User: An exposed phenylalanine sits among the strands of a site on the head-tail adaptor protein from Actinomycetes. Here are that target and an antibody Fv, each chain numbered sequentially.

Target: MDIAHLLNRVLEVWRTVRSPDGGGGWETALVRQADVFAKVDQPSAAEQLLAQQGGAEHTHSVYLLPGADVRRGDELRGGSQTFRVVSVVEPSAPVYRKAECHLVEKEGA

Starting antibody: VH: EVQLLESGGGLVQPGGSLRLSCAASGFTFSSYGMSWVRQAPGKGLEWVSAIYKDGSKTYYADSVKGRFTISRDNSKNTLYLQMNSLRAEDTAVYYCVKASEDDESDIPYNFDSWGRGTTVTVSS VL: QSVLTQPPSVSEAPGQRVTIACSGSSSLLGKSLVSWYQQLPGKAPTLLIYYDNQRASGVSDRFSGSKSGTSASLAISGLQSEDEADYYCAALDLTRRVYVFGGGTKVTVL

How do they meet?

Expert: That residue, target Phe37, touches light Leu33, light Leu94 and heavy Tyr109. Antibody residues are always marked heavy or light; all others are the target's. Every structure and outcome here is computed by a prediction model, not measured. Each variant is compared with its parent, the best design so far.

User: What is your estimate for heavy aspartate 102 to methionine with light arginine 97 to glutamate?

Expert: Predicted binding weakens greatly. Light Arg97 forms salt bridges with Glu12 and Asp35, while heavy Asp102 only grazes Asn8. The variant has no reliable placement, but a glutamate facing those acids probably repels them.

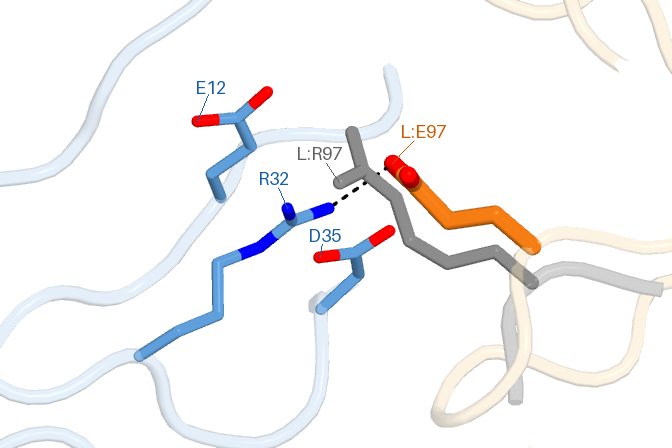
Light arginine 97 to glutamate near Glu12, Arg32 and Asp35, with the old side chain gray, the new orange and target residues blue. These views use one predicted model apiece and draw its polar contacts as dashes; the discussion ignores those that don't recur across predictions.

User: How does heavy aspartate 106 to tryptophan with light lysine 31 to isoleucine fare?

Expert: Worse, in the prediction. Heavy Trp106 removes a like-charge pairing with Glu12 but trades a hydrogen bond to the Gly79 backbone for one to Arg77. Light position 31 stays peripheral. Backbone bonds to Leu7 and Asn8 vanish, suggesting the bulky ring displaces CDR-H3.

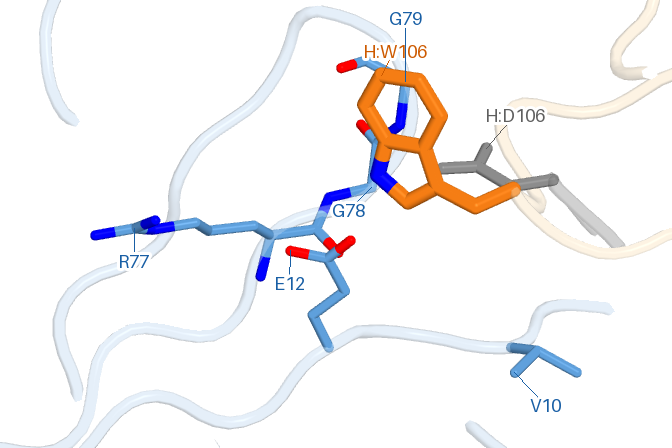
Heavy aspartate 106 to tryptophan near Glu12, Arg77, Gly78 and Gly79.

User: Would heavy tyrosine 52 to valine with light leucine 94 to isoleucine bind better or worse?

Expert: Far worse, as modelled. Heavy Tyr52 rests against Gly79, and light Leu94 touches Phe37 and pairs backbones with Asp35. The variant's position is uncertain; lost reach or awkward branching near the backbone could be responsible.

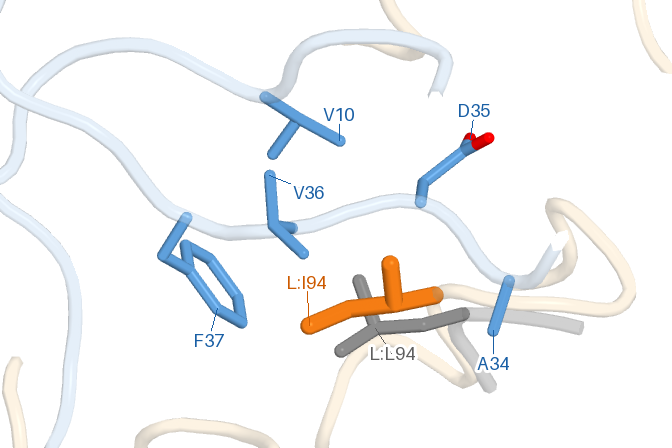
Light leucine 94 to isoleucine, overlaid on the parent's pose, near Asp35 and Phe37.

User: Does heavy aspartate 106 to phenylalanine with heavy tyrosine 109 to histidine tighten or loosen the complex?

Expert: It loosens the modelled complex. Heavy Phe106 gives up the Gly79 bond and lies along Val10, Leu11, Glu12 and Asp35. Heavy His109 loses the tyrosine's bond to the Leu7 backbone and only skims Val10 and Phe37, probably leaving that hydrophobic patch less covered.

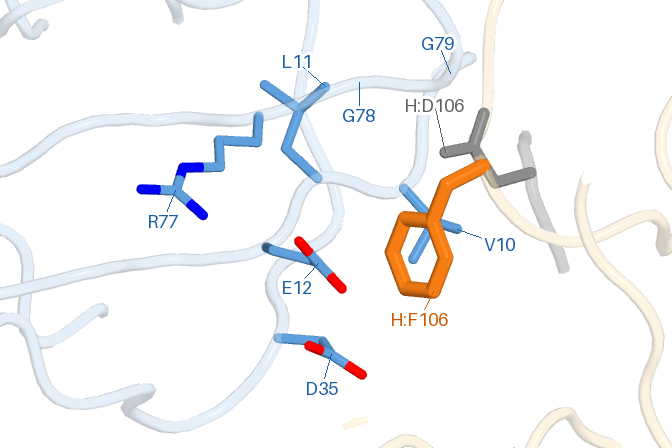
Heavy aspartate 106 to phenylalanine near Val10, Leu11, Glu12, Asp35 and Gly79.

User: What would you expect from heavy aspartate 103 to glycine with light tyrosine 51 to arginine?

Expert: Stronger binding, by this estimate, so both mutations enter the parent. Light Tyr51 lies against Ala4, His5 and Leu7, bonding to the Leu7 backbone; light Arg51 bonds to the His5 backbone and reaches Asn8. Heavy Gly103 drops a faint Asn8 contact, and heavy Tyr109 gains a bond to that residue's backbone. Arginine may suit exposed carbonyls at the helix end, or glycine may let CDR-H3 settle.

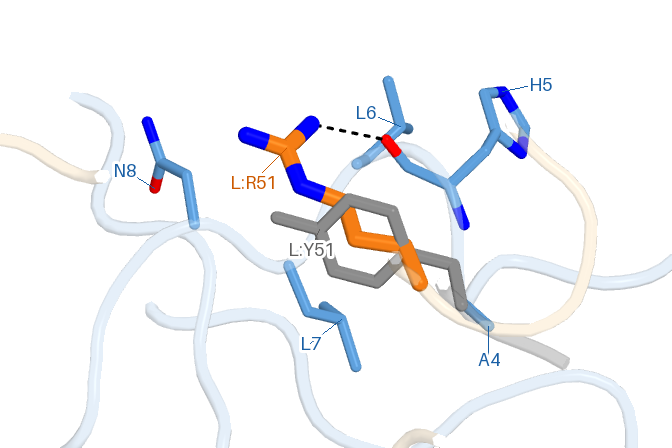
Light tyrosine 51 to arginine near Ala4, His5, Leu7 and Asn8.

User: How does light asparagine 53 to serine with light threonine 95 to tryptophan compare?

Expert: It fares better computationally and becomes the parent. Light Trp95 keeps the backbone bond to Arg32 and spreads across Arg32, Gln33 and Ala34, while light Ser53 sheds marginal contacts with Asp2 and His5. The added buried surface is the likelier cause, though it is not isolated.

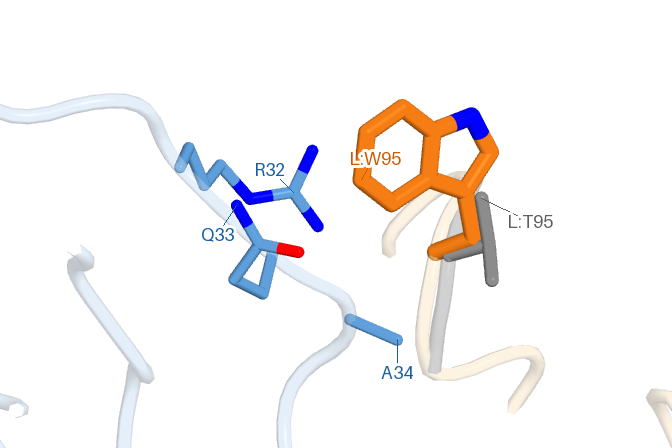
Light threonine 95 to tryptophan near Arg32, Gln33 and Ala34.

User: Is light lysine 31 to arginine with light tryptophan 95 to serine better or worse?

Expert: Predicted binding is worse. Light Ser95 loses the ring's coverage and the Arg32 bond, only brushing Ala34. Light Arg31 remains at the margin, like the lysine. This supports a role for the tryptophan.

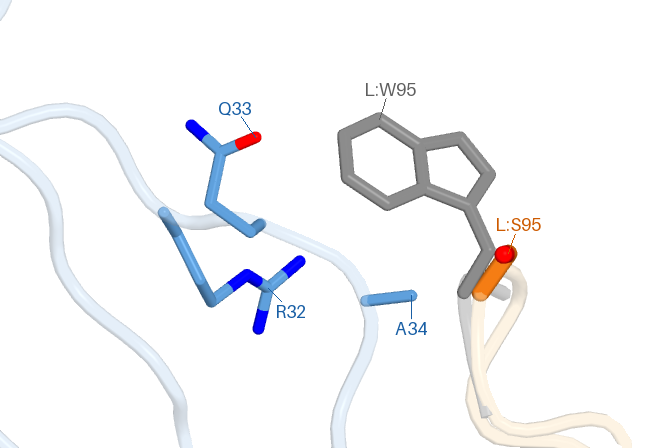
Light tryptophan 95 to serine near Arg32, Gln33 and Ala34.

User: Does heavy aspartate 106 to histidine with light serine 32 to leucine tighten or loosen things?

Expert: The model loosens the complex sharply and finds no dependable arrangement. In the parent, heavy Asp106 bonds to the Gly79 backbone and light Ser32 grazes Phe37. Either larger replacement might crowd its surroundings.

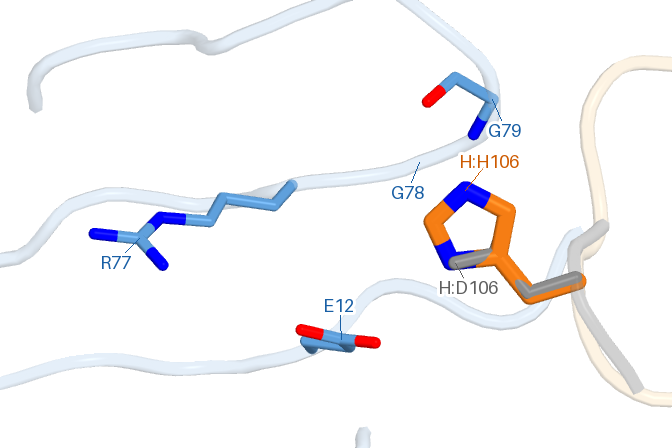
Heavy aspartate 106 to histidine, overlaid on the parent's pose, near Glu12 and Gly79.

User: What is your estimate for light leucine 33 to tryptophan with light tryptophan 95 to tyrosine?

Expert: Much weaker predicted binding, with no trustworthy pose. Light Leu33 nestles among Ala4, Phe37 and Leu65, where tryptophan may be too large. Tyrosine may also cover Arg32 to Ala34 less well.

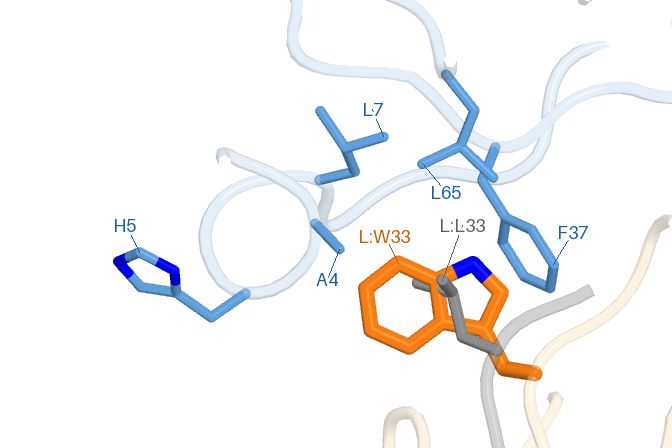
Light leucine 33 to tryptophan near Ala4, Phe37 and Leu65.

User: How does heavy glutamate 104 to serine with light leucine 94 to lysine fare?

Expert: Far worse in the model, which cannot place it confidently. In the parent, heavy Glu104 lies against Arg9 and pairs backbones with Gly79. Serine would reach less far, and lysine would put charge where light Leu94 covers Phe37.

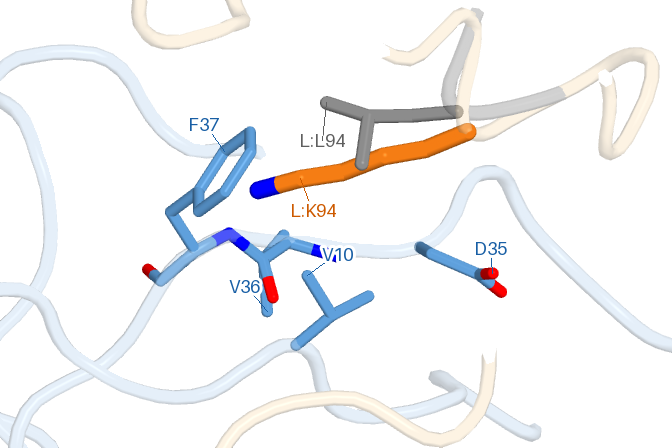
Light leucine 94 to lysine, overlaid on the parent's pose, near Asp35 and Phe37.

User: Would heavy serine 105 to threonine with light leucine 33 to phenylalanine bind better or worse?

Expert: Far worse, by prediction. Heavy Thr105 moves the serine's hydrogen bond from the Val10 backbone to that of Asn8, and light Phe33 exchanges Leu65 for Leu7. Heavy Glu104 and heavy Tyr109 lose their bonds to Gly79 and Asn8, suggesting that extra bulk shifts the fit.

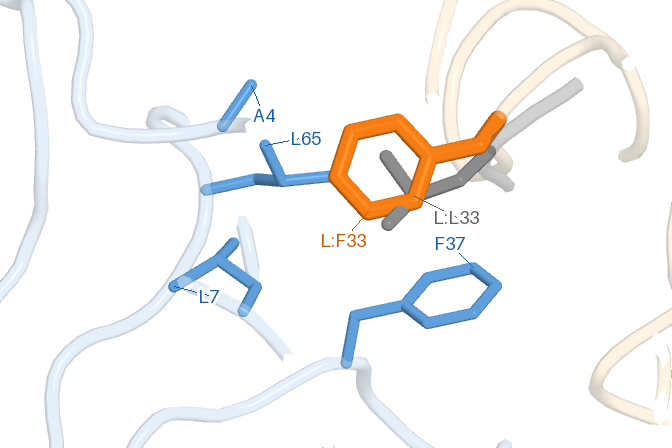
Light leucine 33 to phenylalanine near Ala4, Leu7, Phe37 and Leu65.

User: Does heavy serine 105 to phenylalanine with light leucine 94 to glycine tighten or loosen the complex?

Expert: It loosens the computed complex greatly. Heavy Phe105 touches Asn8, Arg9 and Val10 but loses the Val10 bond. Light Gly94 keeps the Asp35 backbone pairing yet no longer covers Phe37. A new salt bridge from heavy Lys57 to Glu12 apparently cannot compensate.

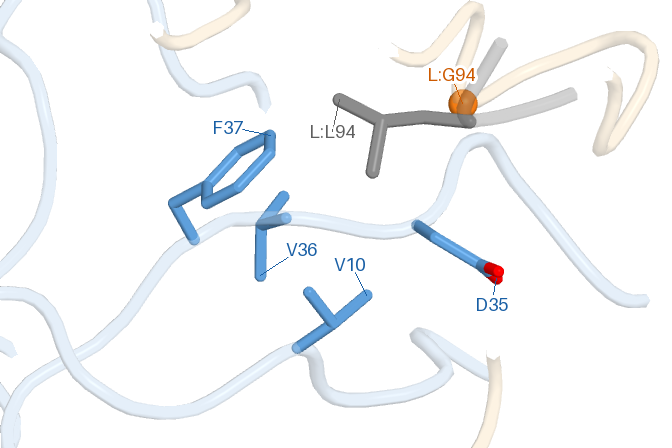
Light leucine 94 to glycine near Val10, Asp35 and Phe37.

User: What do you expect from heavy tyrosine 52 to methionine with heavy lysine 57 to valine?

Expert: Weaker binding, by this estimate. Both original residues just graze Gly79, and neither replacement holds a target contact. Heavy Glu104, heavy Ser105 and heavy Asp106 lose their bonds to Gly79 and Val10, so these CDR-H2 positions may brace CDR-H3.

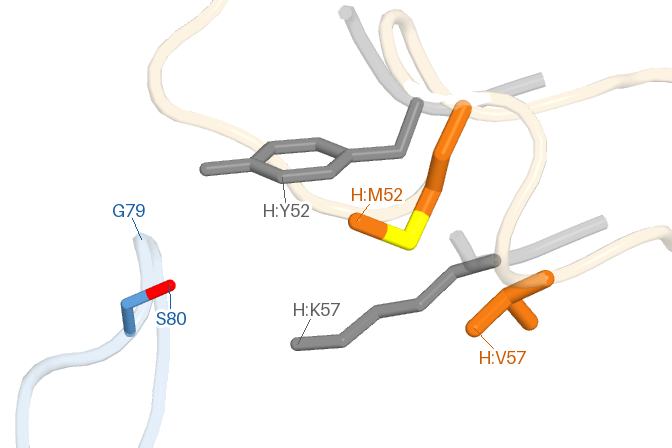
Heavy tyrosine 52 to methionine and heavy lysine 57 to valine near Gly79 and Ser80.

User: How does heavy tyrosine 52 to isoleucine with light serine 32 to glycine fare?

Expert: Far worse in prediction, without a reliable pose. The parent's slight contacts here, heavy Tyr52 with Gly79 and Ser80 and light Ser32 with Phe37, do not explain so large a drop.

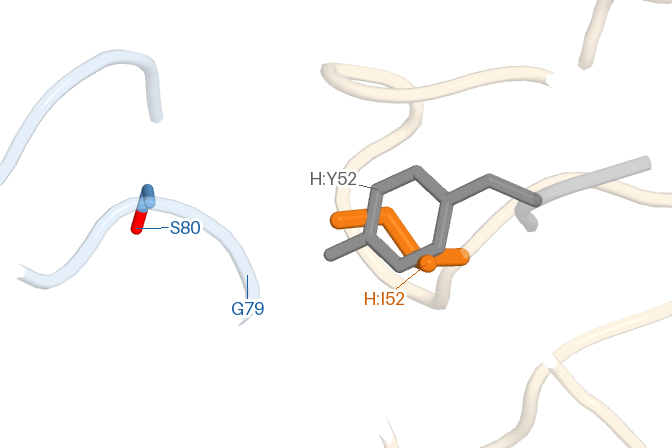
Heavy tyrosine 52 to isoleucine near Gly79 and Ser80.

User: Which design is best overall?

Expert: The one carrying heavy Gly103, light Arg51, light Ser53 and light Trp95. It is predicted to bind better than the start, with moderate confidence in its interface.

Final antibody: VH: EVQLLESGGGLVQPGGSLRLSCAASGFTFSSYGMSWVRQAPGKGLEWVSAIYKDGSKTYYADSVKGRFTISRDNSKNTLYLQMNSLRAEDTAVYYCVKASEDGESDIPYNFDSWGRGTTVTVSS VL: QSVLTQPPSVSEAPGQRVTIACSGSSSLLGKSLVSWYQQLPGKAPTLLIYRDSQRASGVSDRFSGSKSGTSASLAISGLQSEDEADYYCAALDLWRRVYVFGGGTKVTVL

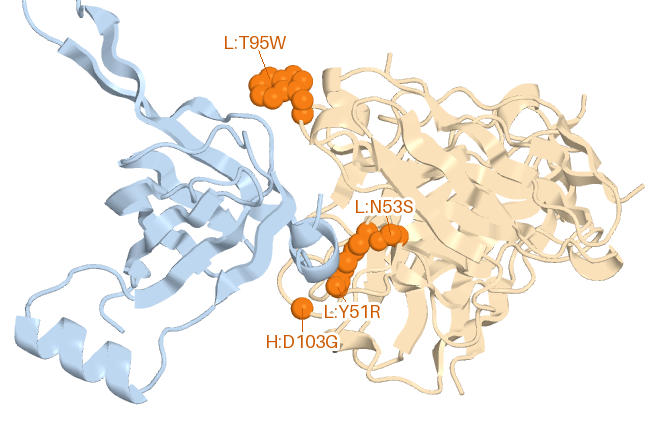
The final complex, target pale blue and antibody pale orange, with changed side chains as orange spheres.

User: What does this target want from a binder?

Expert: The predictions favor hydrophobic cover around Phe37 and Val10 from light Leu33, light Leu92, light Leu94 and heavy Tyr109. They favor positive charge at light 97 facing Glu12 and Asp35, a broad ring at light 95 across Arg32 to Ala34, and arginine at light 51 beside His5. Small polar residues at heavy 105 and heavy 106 bond to the Val10 and Gly79 backbones, next to heavy Glu104 against Arg9.

They disfavor an acid at light 97, aromatics at light 33 or heavy 106, extra bulk at heavy 105, and replacing light Leu94 or heavy Tyr52. Since every mutation comes paired with another, each preference remains an inference.